# Fitting a nanobody to the ribonuclease VapC

The surface this nanobody covers on ribonuclease VapC, from a Candidatus Woesearchaeota archaeon, has a mixed character. Hydrophobic side chains on short strands form its middle, with acidic loops to one side and lysines and helix ends around the rim. Everything said here about structures and binding is computed, not measured.

Target sequence: MKQTDIKCLDSSVWLAYFLEESIEAKKIIEGDDIIVISTLSLFEIKKRILLMKKDPLPALQFAKQRSKILAPGQIITEKAAEISVENKLGAIDSLIYATAEFSKAELITGDNDFRGLQNVKIIA

Starting nanobody: QVQLQESGGGLVQAGGSLRLSCAASGIDFSINITAWYRQTPGKQRERIAIISNRGNKRYVDSVKGRFTISRDDAKNTMYLQMNSLIPEDTAVYYCNLLDFEGGGVDDFWGRGTQVTVSS

Here is the predicted structure of the unmutated complex.
């Protein structure tokens, strides 16, 4: 049975939430699901908001408070390399997918690069 | 050394209540994701309740409204309050912790406690 109680959200979902562009992101983030976030996704959120010339602190504080944070270490990083080769994913995407897998979480993403991978839900 | 220790299991009449405890040493419940699982003979171990470091709680449908997961951070202890028990709740109940602090995710398990609900 899939573990649907723990969800790993990537930066695309968080950004869609903050920009009020996704009903699905809002339902998940404002609901009762247990959320995991990779530090790589924190990097991507901060970078995107800085490129918009805005203060990233409120968005980062909310995402961190809402989530359990995982900083990928050696084991996850080495597994991500295998995932990258096997699925033709870029480095960041493979690390995020590995984070979700190790967290026993469903990966929630707006990124079609994850299409066809197990335990992924792609949202608009 | 991480150790999880369940207590509070036993025999109870249908309709009754029971409170399970899981005390932890060597690891902090309050910063981790923790859960209760149960297993009946012939079935796979099932996660029935889970609580996040932020206090978000989820339950499987079969226990929703009857069971409540909680934590006492001062005692480093997780609880499962089990009300309106039915014979189908008979199982071994396990405490679980997912530790995210080492750059990966480590699973820790208690030894389990038997709950038996008689009609």
């Amino acid at each position: 049975m899939k573990q649907t109680d723990i969800k790993c959200l990537d930066s695309s979902v968080w950004l869609a939430y903050f920009l009020e562009e996704s009903i699905e992101a809002k339902k998940i983030i404002e609901g009762d699901d247990i959320i995991v976030i990779s530090t790589l996704s924190l990097f991507e959120i901060k970078k995107r908001i800085l490129l918009m010339k805005k203060d990233p602190l409120p968005a980062l504080q909310f995402a961190k408070q809402r989530s359990k944070i995982l900083a990928p270490g050696q084991i996850i990083t080495e597994k991500a390399a295998e995932i990258s080769v096997e699925n033709k994913l870029g480095a960041i995407d493979s690390l995020i997918y590995a984070t979700a897998e190790f967290s026993k979480a469903e990966l929630i993403t707006g990124d079609n690069d994850f299409r066809g991978l197990q335990n992924v839900k792609i949202i608009a | 050394q991480v150790q999880l220790q369940e207590s509070g299991g036993g025999l109870v009449q249908a309709g009754g209540s029971l409170r399970l405890s899981c005390a932890a040493s060597g690891i902090d419940f309050s910063i981790n994701i923790t859960a209760w699982y149960r297993q009946t003979p012939g079935k796979q171990r099932e996660r029935i309740a889970i609580i996040s470091n932020r206090g978000n709680k989820r339950y499987v449908d079969s226990v929703k409204g009857r069971f409540t997961i909680s934590r006492d951070d001062a005692k480093n202890t997780m609880y499962l309050q089990m009300n309106s028990l039915i014979p189908e709740d008979t199982a071994v109940y396990y405490c679980n912790l997912l530790d995210f602090e080492g750059g990966g995710v480590d699973d820790f398990w208690g030894r389990g406690t038997q709950v038996t609900v008689s009609s």

Residues are numbered sequentially along each chain, not by an antibody scheme. At the outset, the binder's I33 and I50 rest on target I34, while its F100, in the CDR3 loop, lies against target V36, K68, L70 and S103. Binder R47 and R58 form salt bridges with the target's aspartates.

## Round 1: G103E/D107I

Predicted binding after G103E/D107I is stronger. In CDR3, G103 makes one backbone hydrogen bond to target G73, whereas E103 hydrogen-bonds to the target backbone from G73 through I76. A helix begins there, and its exposed NH groups are natural partners for a carboxylate.

Nearby, I107 gives up the aspartate's salt bridge and only grazes target K104. The pose also shifts, so neither mutation can take sole credit. Both go forward in the current lead.

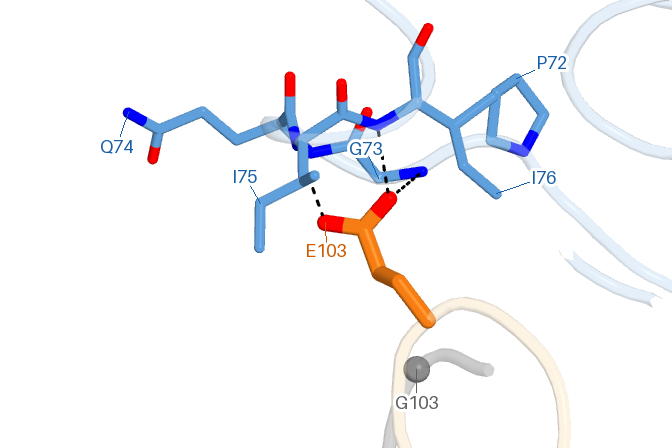
G103E beside target P72 to I76, with the old binder laid onto the new pose, the old side chain gray, the new one orange and target residues blue. Throughout, dashed lines are the polar contacts of just the one model drawn; the discussion ignores those that don't recur across predictions.

## Round 2: G104R/I107R

After G104R/I107R, the predicted affinity is lower. Binder R107 gains a salt bridge to target D5, while binder R104, like the glycine before it, only brushes target F102. Two added positive charges near target K104 may cost more than the bridge returns.

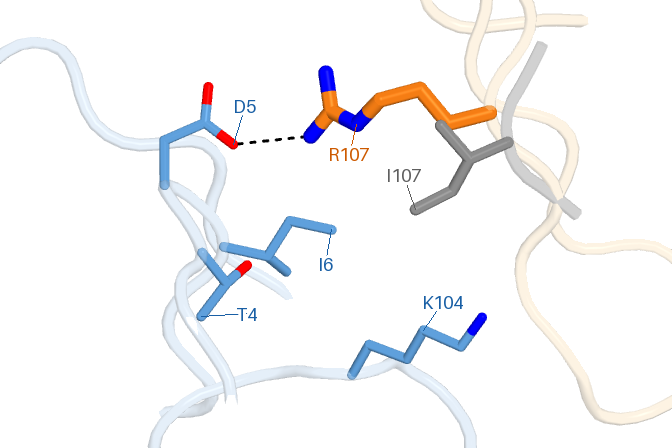
I107R with target T4, D5, I6 and K104.

## Round 3: R58G/G104A

For R58G/G104A, the computed call is much worse. In CDR2, R58 hydrogen-bonds to the backbone of target E30 and G31 and lies against target R66. Glycine offers none of this, and binder R47 also loses its salt bridge to target D5. Binder A104 makes little contact, so the missing arginine is the likelier cause.

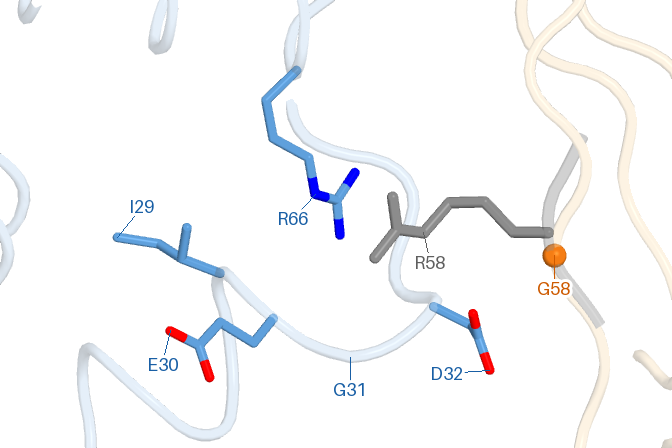
R58G with target I29 to D32 and R66.

## Round 4: E103T

If E103T is introduced, the predicted verdict is a large impairment. Threonine touches target I75 but loses all the glutamate's hydrogen bonds to the start of the helix. Short and uncharged, it apparently cannot cap the helix in the same way.

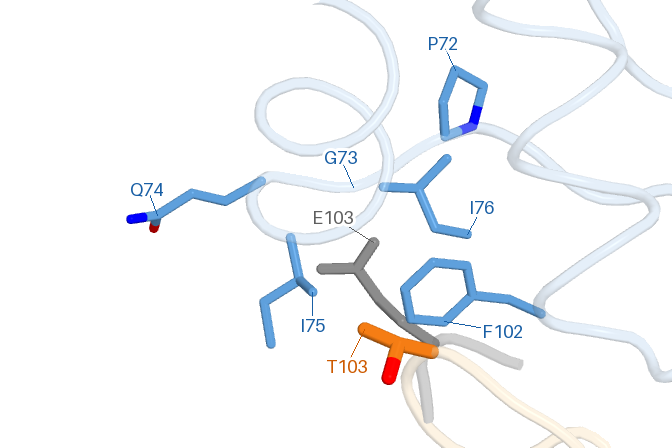
E103T with target P72 to I76 and F102.

## Round 5: I50V/G104P

Relative to the current lead, I50V/G104P is expected to make a better binder. In CDR2, valine keeps the isoleucine's contact with target I34. Binder P104 settles against target F102, which glycine hardly reached, and may also stiffen CDR3. Although binder E103 loses some contact, the pair is carried forward, with the credit undivided.

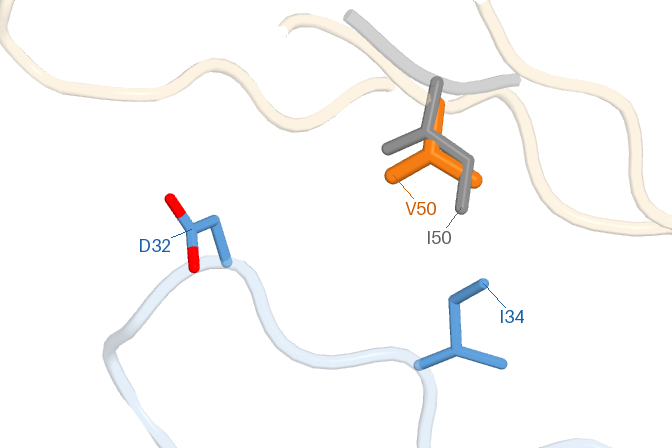
I50V with target D32 and I34.

## Round 6: F100I/E103F

F100I/E103F versus the current lead: far weaker in the prediction. No reliable pose emerges, so the new contacts are unknown. The pair removes both the binder's aromatic ring over target V36 and L70 and its helix-capping carboxylate, and either loss could matter.

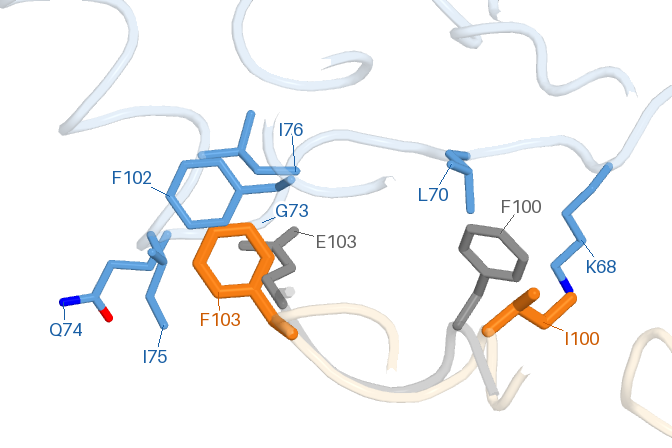
F100I/E103F laid onto the earlier pose, with target K68, L70, G73 to I76 and F102.

## Round 7: R58Y/I107M

Modelled binding after R58Y/I107M is much weaker, and the binder cannot be placed with confidence. In the lead, R58 hydrogen-bonds to the backbone of target G31, and I107 rests on target K104. Tyrosine may suit the acidic loop less well than arginine does, but the methionine could also be responsible.

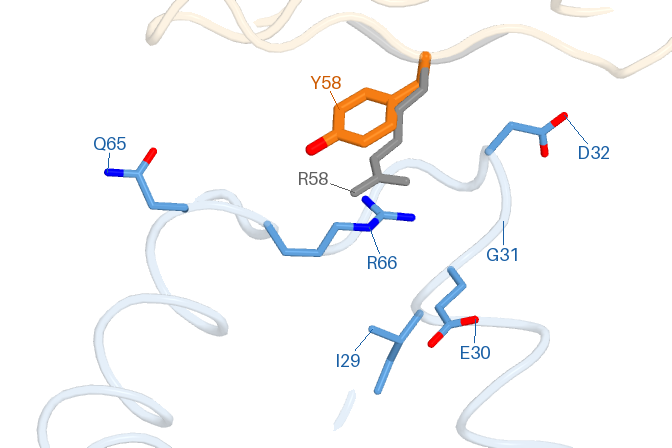
R58Y laid onto the earlier pose, with target I29 to D32, Q65 and R66.

## Round 8: P104E

After P104E, the computed affinity is higher. The binder's new glutamate keeps proline's contact with target F102 and adds a salt bridge to target K104, so complementary charge probably helps. Binder E103 also regains its hydrogen bond to target Q74, and framework Y37 meets target D5. This becomes the current lead.

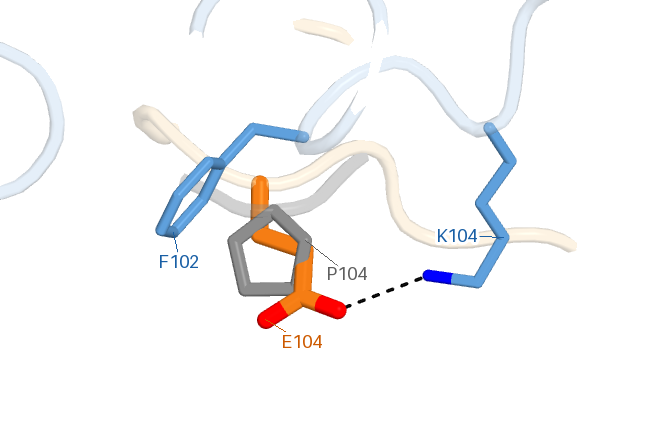
P104E with target F102 and K104.

## Round 9: E103T

On this lead, the predicted call for E103T is far worse. Threonine now contacts target L70, I76 and T99 and hydrogen-bonds to the backbone of target A71. These contacts evidently cannot replace the helix cap, and binder E104 loses its salt bridge too.

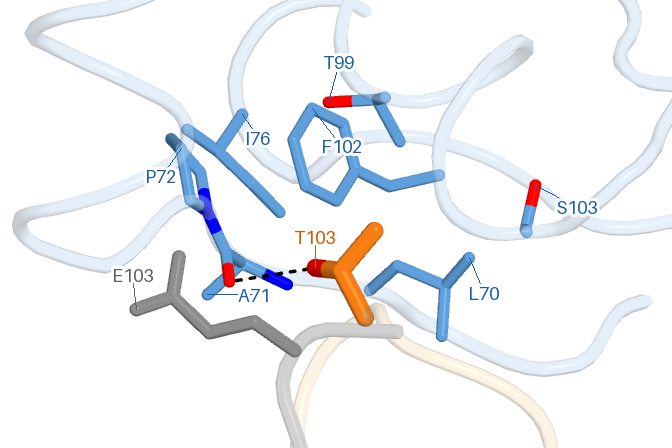
E103T with target L70 to P72, I76, T99, F102 and S103.

## Round 10: E103N/V105S

With E103N/V105S, the modelled verdict is severe impairment. The pose changes, and binder N103 lies against target F102 instead of capping the helix. Binder V105 had a backbone hydrogen bond to target F102 and rested on target S103 and K104, but serine holds no lasting contact. Two CDR3 attachments go at once.

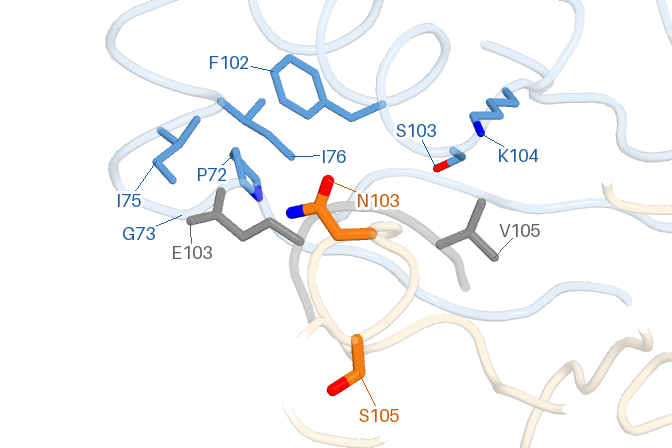
E103N/V105S with target P72, G73, I75, I76 and F102 to K104.

## Round 11: N53Q

N53Q is predicted to give a binder roughly equivalent to the current lead. In CDR2, asparagine only skims target S67 and K68, while the longer glutamine hydrogen-bonds to the former's backbone and leans on the latter. The extra contact brings no clear gain, and the lead stays.

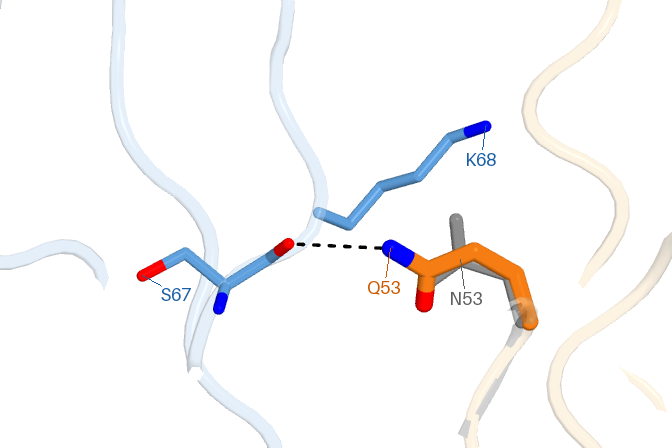
N53Q with target S67 and K68.

## Round 12: I107L

I107L versus the current lead: computed to be far weaker, with no dependable pose. Binder I107 makes only glancing contact with target K104, so the contacts do not explain this result.

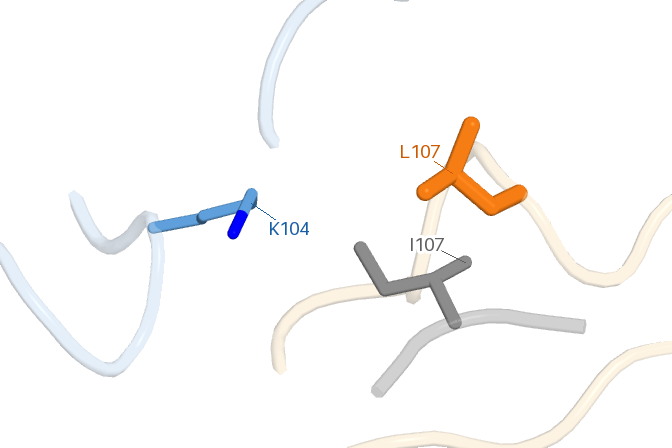
I107L laid onto the earlier pose, with target K104.

## Round 13: D28I/R54N

Expected binding after D28I/R54N is about the same. Neither residue at CDR1 position 28 holds on to the target. In CDR2, R54 hydrogen-bonds to the backbone of target K64, and asparagine bonds to that of Q65 instead, plausibly an even trade. The pair is not kept.

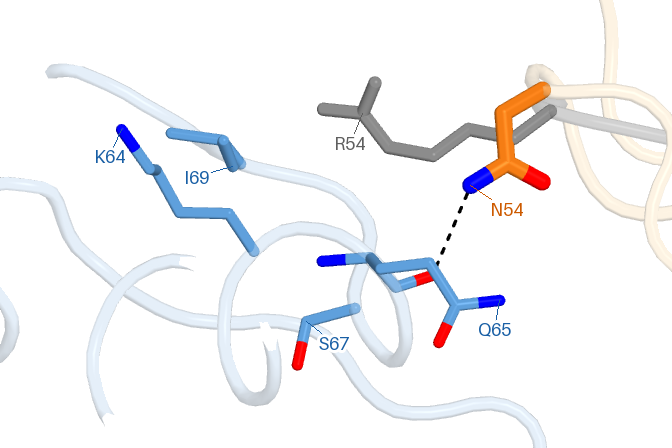
R54N with target K64, Q65, S67 and I69.

## Round 14: Y59W/L98V

After Y59W/L98V, the predicted affinity is much lower, and the pose is too uncertain to read. Binder L98 sits on target I6 and I34, which a shorter valine may fail to reach. Binder Y59 scarcely meets target D32, though a bulky tryptophan could cause trouble of its own.

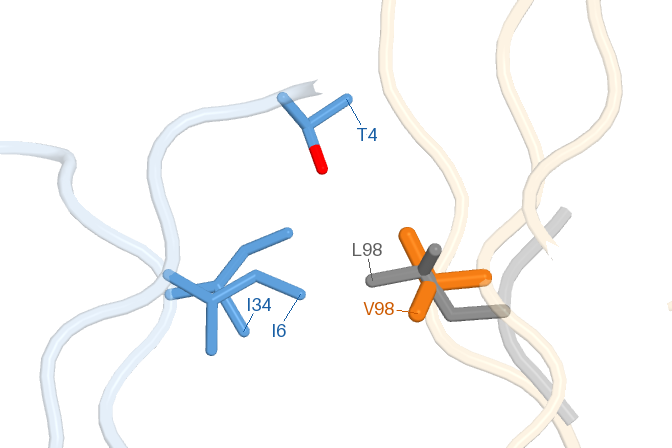
L98V with target T4, I6 and I34.

## Round 15: Y59H

For Y59H, the computed call is no real difference. Histidine, like tyrosine, only grazes target D32, suggesting that this CDR2 position adds little direct grip. The lead is unchanged.

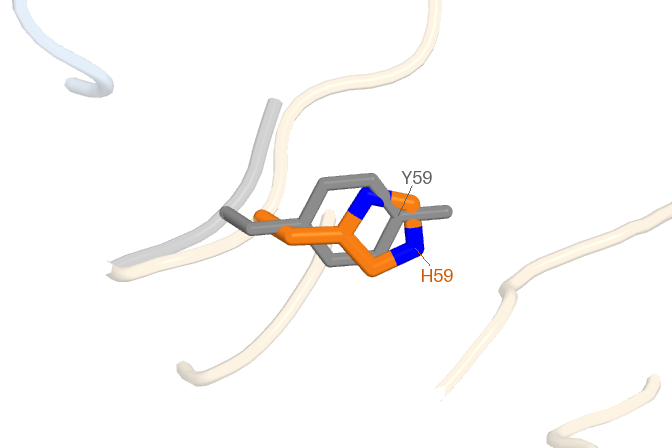
Y59H, with no target residue close enough to be drawn.

## Round 16: N56Y

If N56Y is introduced, a large impairment is predicted. In CDR2, asparagine lightly touches target Q65, while tyrosine presses against both Q65 and R66. However, binder R47 loses its salt bridge to target D32, and binder R54 its hydrogen bond to target K64. The ring may be nudging its neighbors out of place.

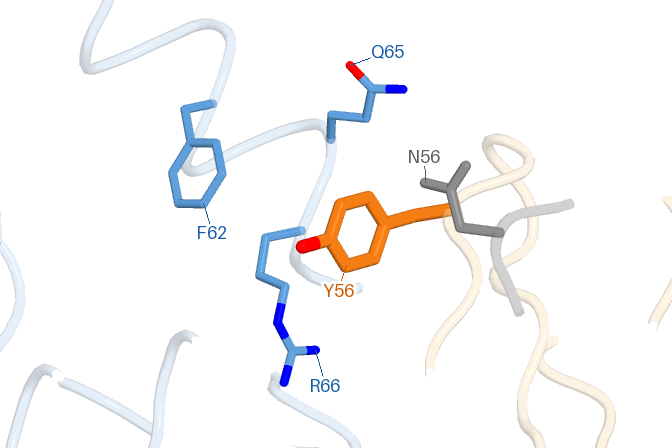
N56Y with target F62, Q65 and R66.

## Round 17: E103G

Relative to the current lead, E103G makes a far poorer binder in the model. Restoring glycine replaces the hydrogen bonds to target G73 through I76 with faint contacts, and binder E104 loses its salt bridge. This single reversion shows how heavily the modelled interface depends on the glutamate.

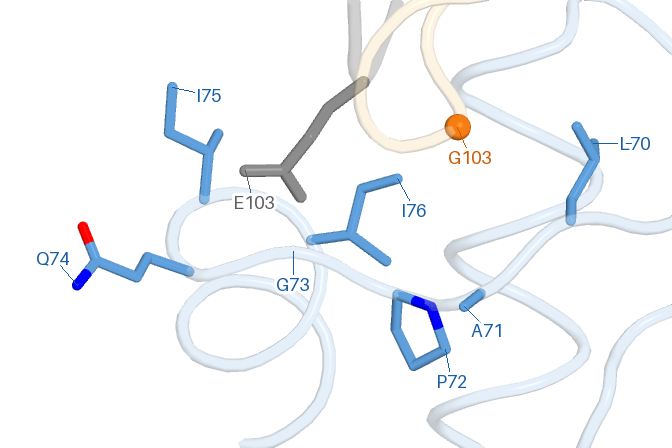
E103G with target L70 to I76.

## The best design

The round 8 design, I50V/G103E/G104E/D107I relative to the start, finishes on top. It is predicted to bind far better than the starting nanobody, with a confidently modelled interface.

Final sequence: QVQLQESGGGLVQAGGSLRLSCAASGIDFSINITAWYRQTPGKQRERIAVISNRGNKRYVDSVKGRFTISRDDAKNTMYLQMNSLIPEDTAVYYCNLLDFEGEEVDIFWGRGTQVTVSS

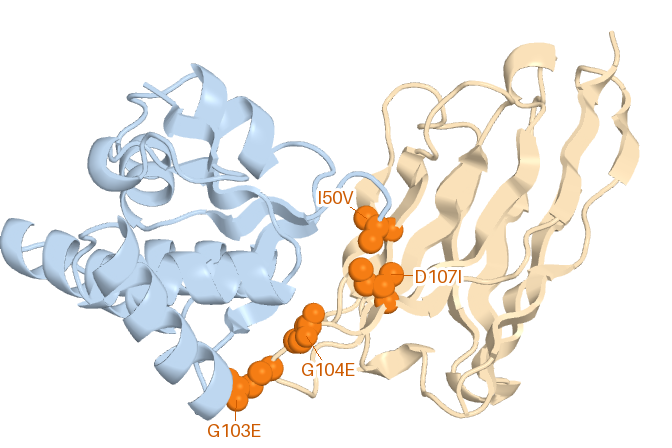
The final complex, with the target pale blue, the binder pale orange and the side chains that differ from the start as orange spheres.

## What this target wants

Above all, the predictions favor glutamate at binder position 103, capping the target helix at G73 to I76. Threonine and glycine each fall far short. A second glutamate at binder 104 suits target F102 and K104, while binder V105 holds the adjoining backbone.

In the middle, the favored design uses hydrophobic side chains: binder I33, V50 and L98 around target I34, and binder F100 over target V36 and L70. At the acidic edge, it uses arginines at binder 47 and 58. Most of these positions are changed only in pairs or not at all, so their individual importance is less certain.

The predictions argue against tyrosine at binder 56, leucine in place of binder I107, and arginines at binder 104 and 107 together. Binder positions 28, 53, 54 and 59 tolerate some substitutions, without a clear gain. New contacts tend not to pay when they come at the cost of the established hydrogen bonds and salt bridges.